# Fitting a nanobody to the toxin HigB-1

The surface this nanobody covers on the bacterial toxin HigB-1 runs along an arginine-rich helix, through a short loop and a second helical stretch, to a serine and two prolines. It offers a binder both hydrogen-bonding partners and small nonpolar patches. The structures here are predicted, and every effect on binding is a computed judgment of the modelled interface, not a measurement.

Target sequence: MILSFKDKRTEQIREGRATRMDAALQRKAQLKLRYIAVAIDVNDLRSPPGNRLEKLTGDRKGTYSIRVNQQYRSCFRWTPQGAKEVEFTDYH

Starting nanobody: QVQLQESGGGLVQAGGSLRLSCAVSGISISGYSVYWYRQAPGKQRELVAIIYITGNIGYADSAKGRFTISRDNTKNTVYLQMDNLKPEDTAVYYCNASDSDVEYWGQGTQVTVSS

In silico complex, binder last:
Amino acid sequence: MILSFKDKRTEQIREGRATRMDAALQRKAQLKLRYIAVAIDVNDLRSPPGNRLEKLTGDRKGTYSIRVNQQYRSCFRWTPQGAKEVEFTDYH
Amino acid sequence: QVQLQESGGGLVQAGGSLRLSCAVSGISISGYSVYWYRQAPGKQRELVAIIYITGNIGYADSAKGRFTISRDNTKNTVYLQMDNLKPEDTAVYYCNASDSDVEYWGQGTQVTVSS
């Protein structure tokens, strides 16, 4: 369950609203957000393998990412109730 | 050879029910998470339901309360029971079995819900 978004563009992607993004990228990003939305346990996001689930370190403790493509990821803070501060972002 | 074969699709009236099967050979489904996706003409492929390796189950909002995913390890088959079907459920339904390393796709089964 997604409890909150960090920005409006990520919310628009989740809702399937028109954005300025490339259409194919937006479709993939929306699918990746749906994986986050339906997950009950963050470790279940290790499948499918293209998610490349990562736990972030340092001052982003409790934050994870899944891969959208070679350039973009969706980042989120995981809680027992679901994902918070979900963000589609360029992340290296 | 790993094969996933969906079956149980067809034409059904609105309010009706269908039970889809994803029969798997070449691997044991108990070692994989199994996903149901659907794709309507002109629409994006969307996630419908998941049964994870752990036995955890997830549903998309469009499926919650109407669809039930289940697994029968003795038949190496995953099911999607679809109740109270609506015209917007019309799509090709695909199963996918995956773990952290690999994924396998079925060919899909057509579901058509008439008003």

Numbering is sequential along each chain, with no antibody scheme applied. Each round makes replacements in the parent, meaning the best nanobody so far. Its three binding loops are CDR1, CDR2 and CDR3.

## Around the target's Asp44 and Ser47

Round 1. Is serine 33 to glutamate, with isoleucine 57 to glutamate, an upgrade over the parent? Ser33 in CDR1 hydrogen-bonds to the target's Ser47, while Ile57 in CDR2 grazes the target's Ile40.

Result: No, it's a large predicted downgrade, with no reliable binding pose. Glu33 may be too long for serine's hydrogen bond and brings negative charge near the target's Asp44, though Glu57 could share the blame.

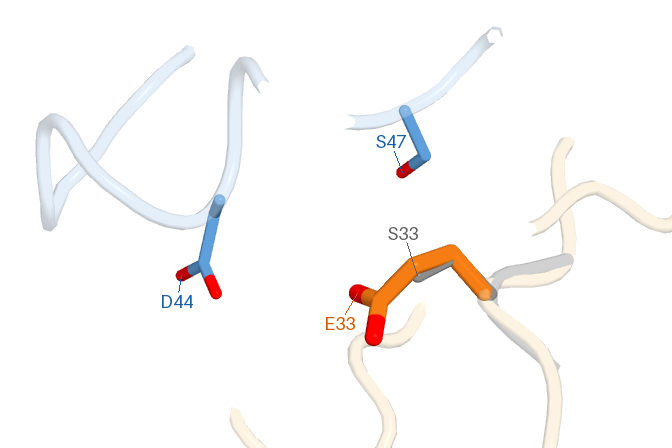
Serine 33 to glutamate near the target's Asp44 and Ser47, overlaid on the parent's pose, with the old side chain gray, the new one orange and target residues blue. Each close-up shows one of several predicted models, with close polar atoms joined by dashes; a bond that most other predictions lack is treated as absent in the text.

Round 2. How would binding shift with asparagine 56 to lysine, glycine 58 to valine and serine 100 to tyrosine? Asn56 hydrogen-bonds to the target's Asp44. Gly58 brushes the target's Val38, and Ser100 its Arg46 and Pro49.

Result: It would likely weaken sharply, and the complex becomes uncertain. All three side chains grow, so crowding is plausible, even though lysine's charge complements aspartate.

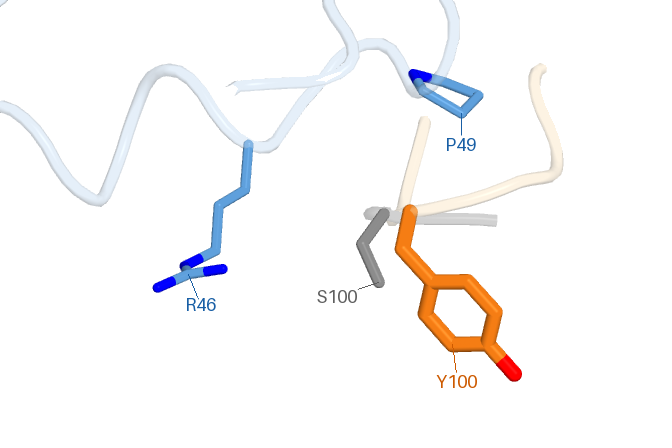
Serine 100 to tyrosine beside the target's Arg46 and Pro49, overlaid on the parent's pose.

Round 3. Would aspartate 99 to phenylalanine help or hurt? Asp99 in CDR3 lightly touches the target from Arg46 through Pro49.

Result: Hurt, in the prediction, though less than the earlier replacements. No trustworthy pose emerges. A large, nonpolar ring may be a poor fit beside this partly polar stretch.

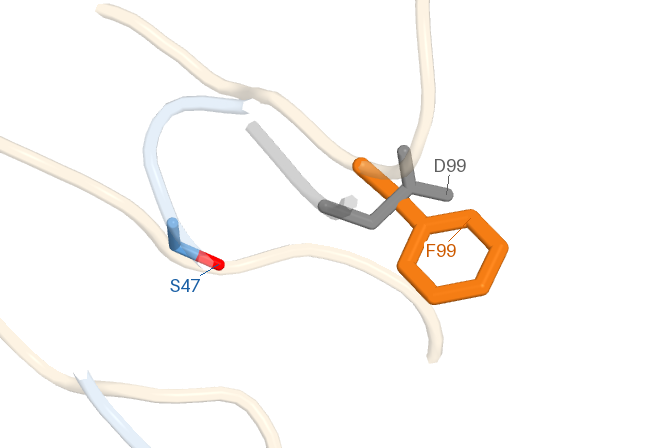
Aspartate 99 to phenylalanine, with the target's Ser47.

Round 4. What's the verdict on tyrosine 59 to lysine, serine 98 to tyrosine and serine 100 to aspartate? Tyr59 skims the target's Val38, Ser98 rests against its Pro48, and Ser100 lies at the edge of its Arg46 and Pro49.

Result: Strongly unfavorable, with weaker predicted binding and no settled pose. Tyrosine may not fit where serine meets the proline, but the three effects cannot be separated.

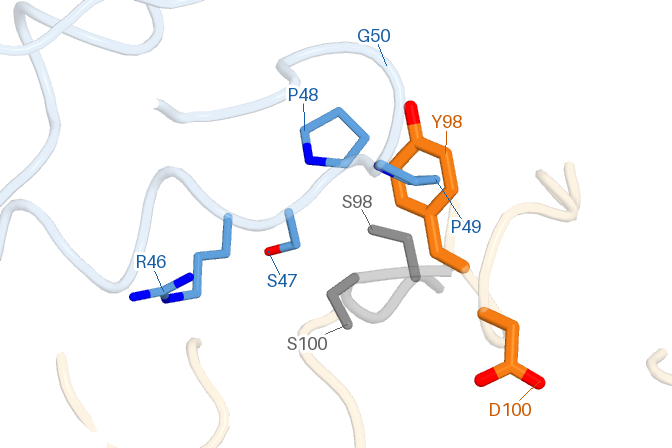
Serine 98 to tyrosine and serine 100 to aspartate along the target's Arg46 to Gly50, overlaid on the parent's pose.

Round 5. Tyrosine 52 to aspartate: keep or toss? Tyr52 in CDR2 lies against the target's Asp44.

Result: Toss; predicted binding worsens greatly, and the nanobody cannot be placed with confidence. Losing the ring's broad contact is the likely cause, perhaps compounded by repulsion between the two aspartates.

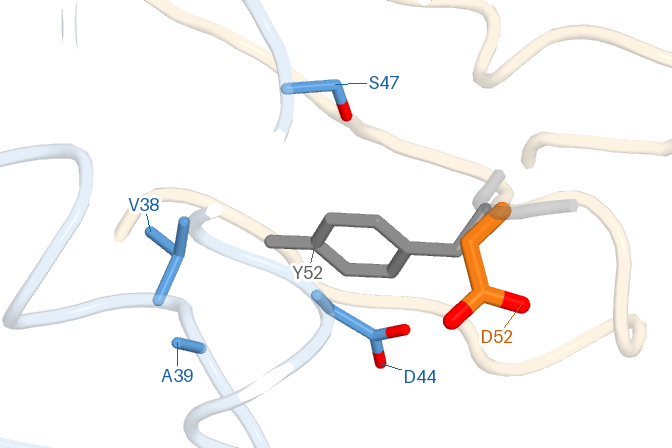
Tyrosine 52 to aspartate among the target's Val38, Ala39, Asp44 and Ser47, overlaid on the parent's pose.

## The rim of the interface

Round 6. Is aspartate 101 to glutamate an upgrade? Asp101 makes only glancing contact with the target's Pro49.

Result: Yes, it's a predicted upgrade, and Glu101 enters the parent. It keeps the same charge and the same faint contact, while the binder's Ile50 stops packing against the target's Val38. The contacts do not explain the gain.

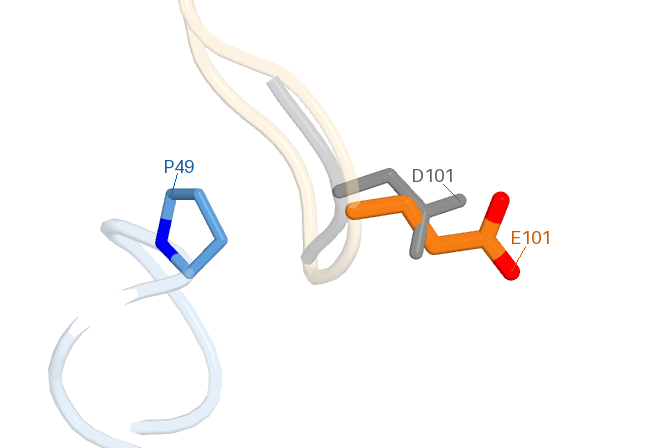
Aspartate 101 to glutamate beside the target's Pro49.

Round 7. How would binding shift with serine 30 to threonine? Ser30 in CDR1 has no consistent contact with the target.

Result: It would probably not shift, so the parent stays. Thr30 also stays clear of the target, which likely explains why its extra methyl group matters little. The binder's Leu47 and Ile50 regain contact with the target's Val38, to no evident benefit.

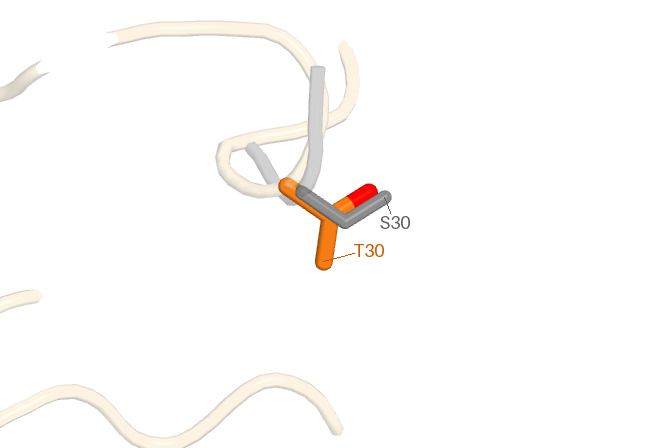
Serine 30 to threonine, with no target residue close enough to draw.

Round 8. Would glycine 58 to aspartate, serine 100 to glutamate and glutamate 103 to tyrosine help or hurt? Gly58 just reaches the target's Val38. In this parent, Ser100 sits against the target's Arg46 and Glu103 against its Pro49.

Result: Hurt, and badly, according to the prediction, which offers no dependable pose. A charge beside nonpolar valine could be costly, as could disturbing two CDR3 contacts. Placing an acid near the arginine does not rescue the combination.

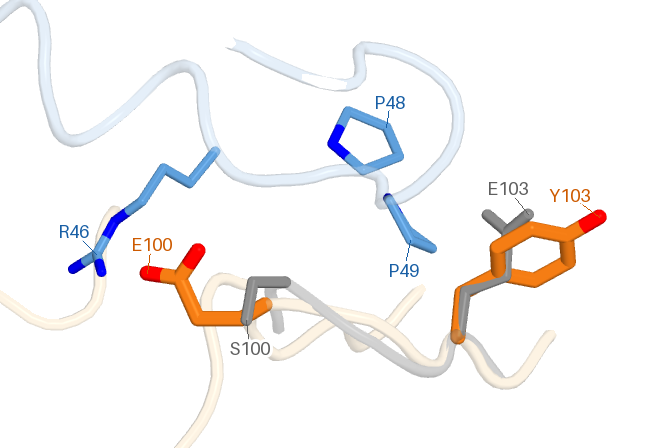
Serine 100 to glutamate and glutamate 103 to tyrosine near the target's Arg46, Pro48 and Pro49, overlaid on the parent's pose.

Round 9. What's the verdict on valine 34 to isoleucine, aspartate 99 to threonine and glutamate 101 back to aspartate? Val34 has no steady partner on the target. Asp99 skirts the target's Arg46 through Pro49, and Glu101 its Pro49.

Result: Neutral. Predicted binding is about unchanged, and none is carried forward. The new residues mirror the old contacts, and the binder's Ser98 settles against the target's Pro48. Since this undoes round 6 at no net cost, another replacement may be compensating.

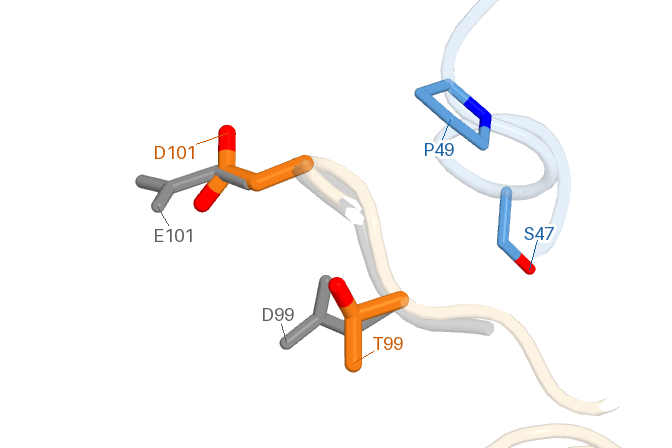
Aspartate 99 to threonine and glutamate 101 to aspartate near the target's Ser47 and Pro49.

## The binder's tyrosines and the target's prolines

Round 10. Tyrosine 52 to proline: keep or toss? The parent's Tyr52 still leans on the target's Asp44.

Result: Toss; expected binding falls steeply, with no convincing pose. Proline carries no charge, so repulsion cannot explain both this and round 5. The missing ring is the common factor, although proline may also distort CDR2.

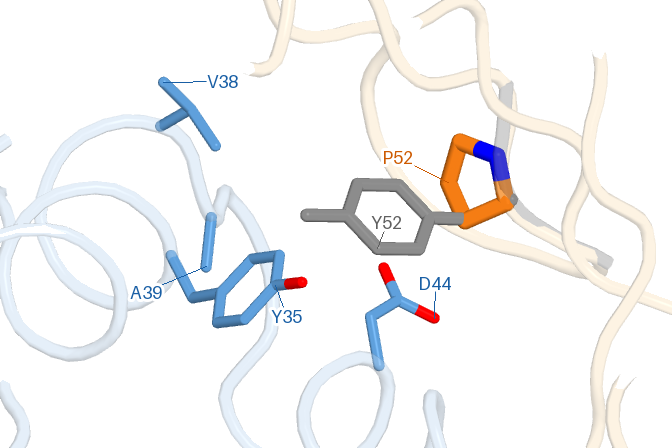
Tyrosine 52 to proline near the target's Tyr35, Val38, Ala39 and Asp44, overlaid on the parent's pose.

Round 11. Is serine 98 to proline, with glutamate 101 to phenylalanine, an upgrade? Here Ser98 only brushes the target's Ser47, Pro48 and Pro49, and Glu101 its Pro49.

Result: No, it's a major predicted downgrade that leaves the pose unresolved. Proline restricts the backbone and phenylalanine trades charge for bulk, so either might reshape CDR3.

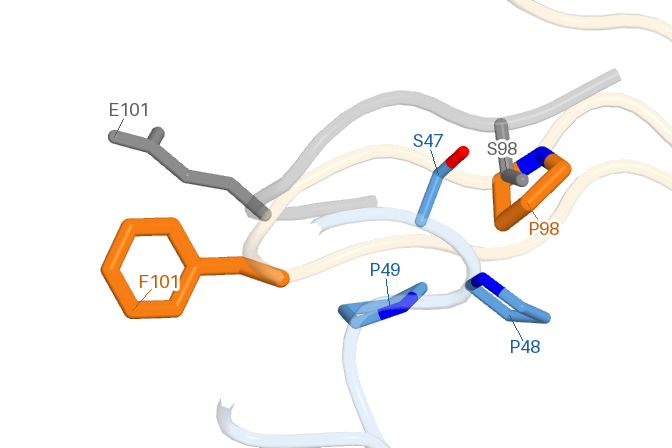
Serine 98 to proline and glutamate 101 to phenylalanine by the target's Ser47, Pro48 and Pro49, overlaid on the parent's pose.

Round 12. How would binding shift with tyrosine 35 to tryptophan, tyrosine 59 to tryptophan and serine 100 to leucine? The binder's Tyr35 nestles against the target's Tyr35, Ser47 and Pro48, hydrogen-bonding to both the backbone and side chain of that serine. Tyr59 grazes the target's Val38, and Ser100 meets its Arg46.

Result: It would likely weaken a great deal, and no clear pose survives. Trp35 is the natural suspect, being larger and lacking tyrosine's hydroxyl, but it is not tested alone.

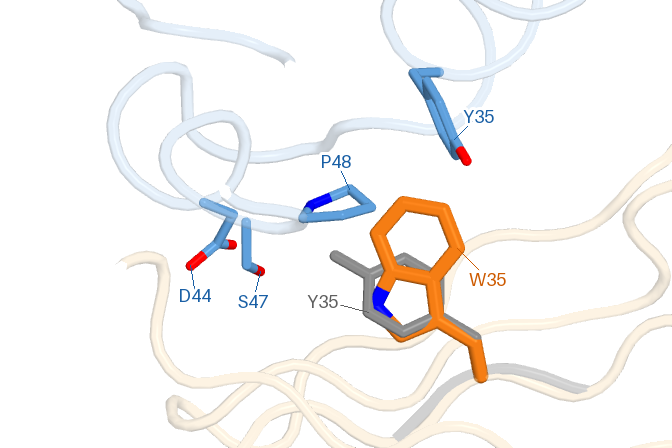
Tyrosine 35 to tryptophan among the target's Tyr35, Asp44, Ser47 and Pro48, overlaid on the parent's pose.

## Where CDR3 and CDR2 meet the toxin

Round 13. Would aspartate 99 to threonine and valine 102 to arginine help or hurt? Asp99 borders the target's Arg46 through Pro49, and Val102 just reaches its Pro49.

Result: Help, as modelled, and both join the parent. Their own contacts stay light, but the binder's Ser98 packs against the target's Pro48, and the binder's framework Gln44 hydrogen-bonds to the target's Gln30. Making the acidic CDR3 less negative may seat it better, though neither replacement can take sole credit.

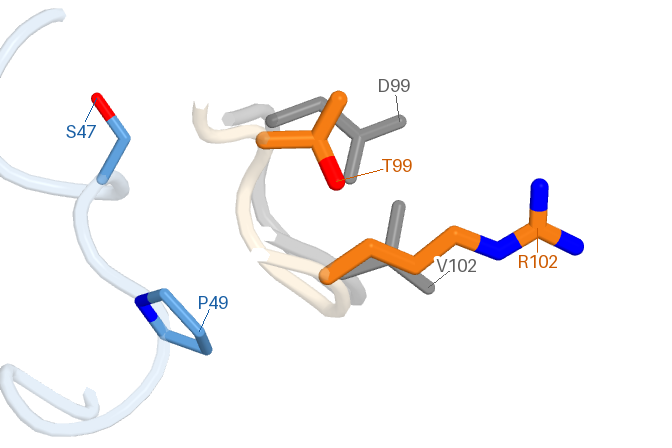
Aspartate 99 to threonine and valine 102 to arginine near the target's Ser47 and Pro49.

Round 14. What's the verdict on serine 30 to threonine, threonine 54 to serine and glycine 58 to alanine? Ser30 lacks a steady contact, Thr54 hydrogen-bonds to the target's Asp44, and Gly58 skims its Val38.

Result: Favorable: predicted binding improves, and all three are carried forward. Ser54 keeps the hydrogen bond, and Ala58 now packs against the valine, although the Gln44 bond gained in round 13 disappears. Thr30 remains out of contact and was neutral alone, which points toward CDR2. Alanine's methyl group may fill a small nonpolar gap, but Ser54 could also contribute.

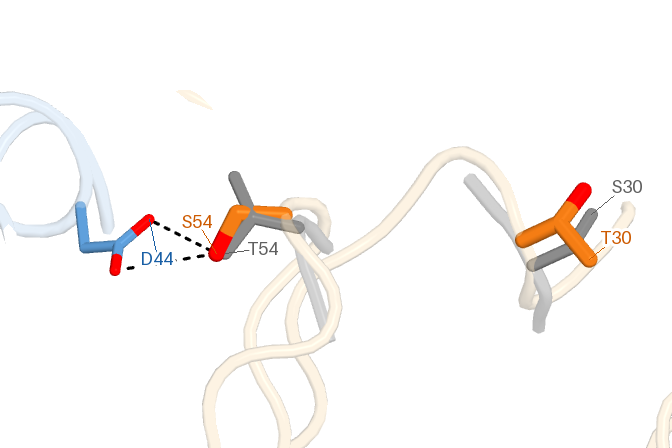
Threonine 54 to serine and serine 30 to threonine, with the target's Asp44.

Round 15. Threonine 99 to arginine and arginine 102 to aspartate: keep or toss? Thr99 lightly touches the target's Arg46 through Pro49, and Arg102 its Pro49.

Result: Toss; predicted binding is much worse. Arg99 loses a faint contact with the target's Pro48, and Asp102 still grazes its Pro49. Such small differences hardly explain the drop, though bulk at 99 or repulsion from the target's Arg46 may play a part.

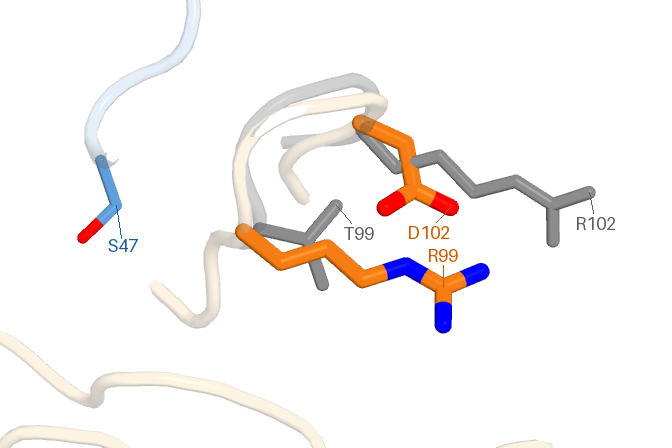
Threonine 99 to arginine and arginine 102 to aspartate, with the target's Ser47.

Round 16. Is tyrosine 52 to glycine, with alanine 58 to serine and serine 98 to glycine, an upgrade? These residues rest against the target's Asp44, Val38 and Pro48, respectively.

Result: No, it's a steep predicted downgrade, with no credible pose. Two side chains vanish and a third turns polar, probably weakening several contacts at once.

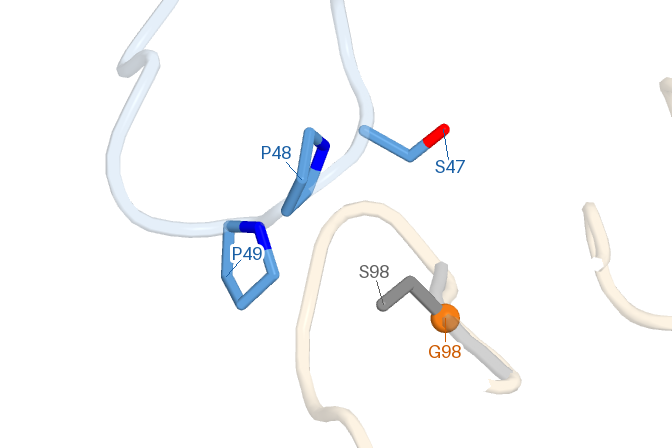
Serine 98 to glycine beside the target's Ser47, Pro48 and Pro49, overlaid on the parent's pose.

## What HigB-1 wants from a binder

The best design comes from round 14 and carries Thr30, Ser54, Ala58, Thr99, Glu101 and Arg102. Its modelled interface is confident, and it is predicted to bind far better than the starting nanobody.

Final nanobody: QVQLQESGGGLVQAGGSLRLSCAVSGISITGYSVYWYRQAPGKQRELVAIIYISGNIAYADSAKGRFTISRDNTKNTVYLQMDNLKPEDTAVYYCNASTSEREYWGQGTQVTVSS

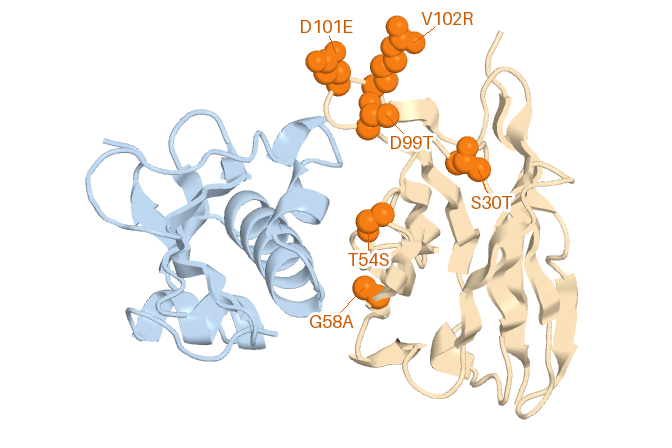
The whole final complex, with the target pale blue, the binder pale orange and side chains that differ from the start as orange spheres.

The predictions favor tyrosines supported by small polar residues. The binder's Tyr35 and Ser33 hydrogen-bond to the target's Ser47, while its framework Tyr37 and Leu47 meet the target's Tyr35. Around the target's Asp44, the binder supplies a ring at 52 and neutral hydrogen-bond donors, Ser54 and Asn56. Tyr52 has the firmest evidence, since both single replacements sharply weaken predicted binding.

Opposite the target's Val38, the models favor something small and nonpolar at 58: alanine accompanies a gain, whereas valine, aspartate and serine appear only in losing combinations. In CDR3, they favor serines at 98 and 100 against the target's Pro48 and Arg46, a compact residue at 99, and long charged side chains at 101 to 103 beside the target's Pro49.

The changes to avoid, on these predictions, are removing Tyr52 and putting a bulky residue at 99. Replacing Ser33, Tyr35, Asn56, Ser98 or Ser100 also looks risky, although each is altered only alongside other residues.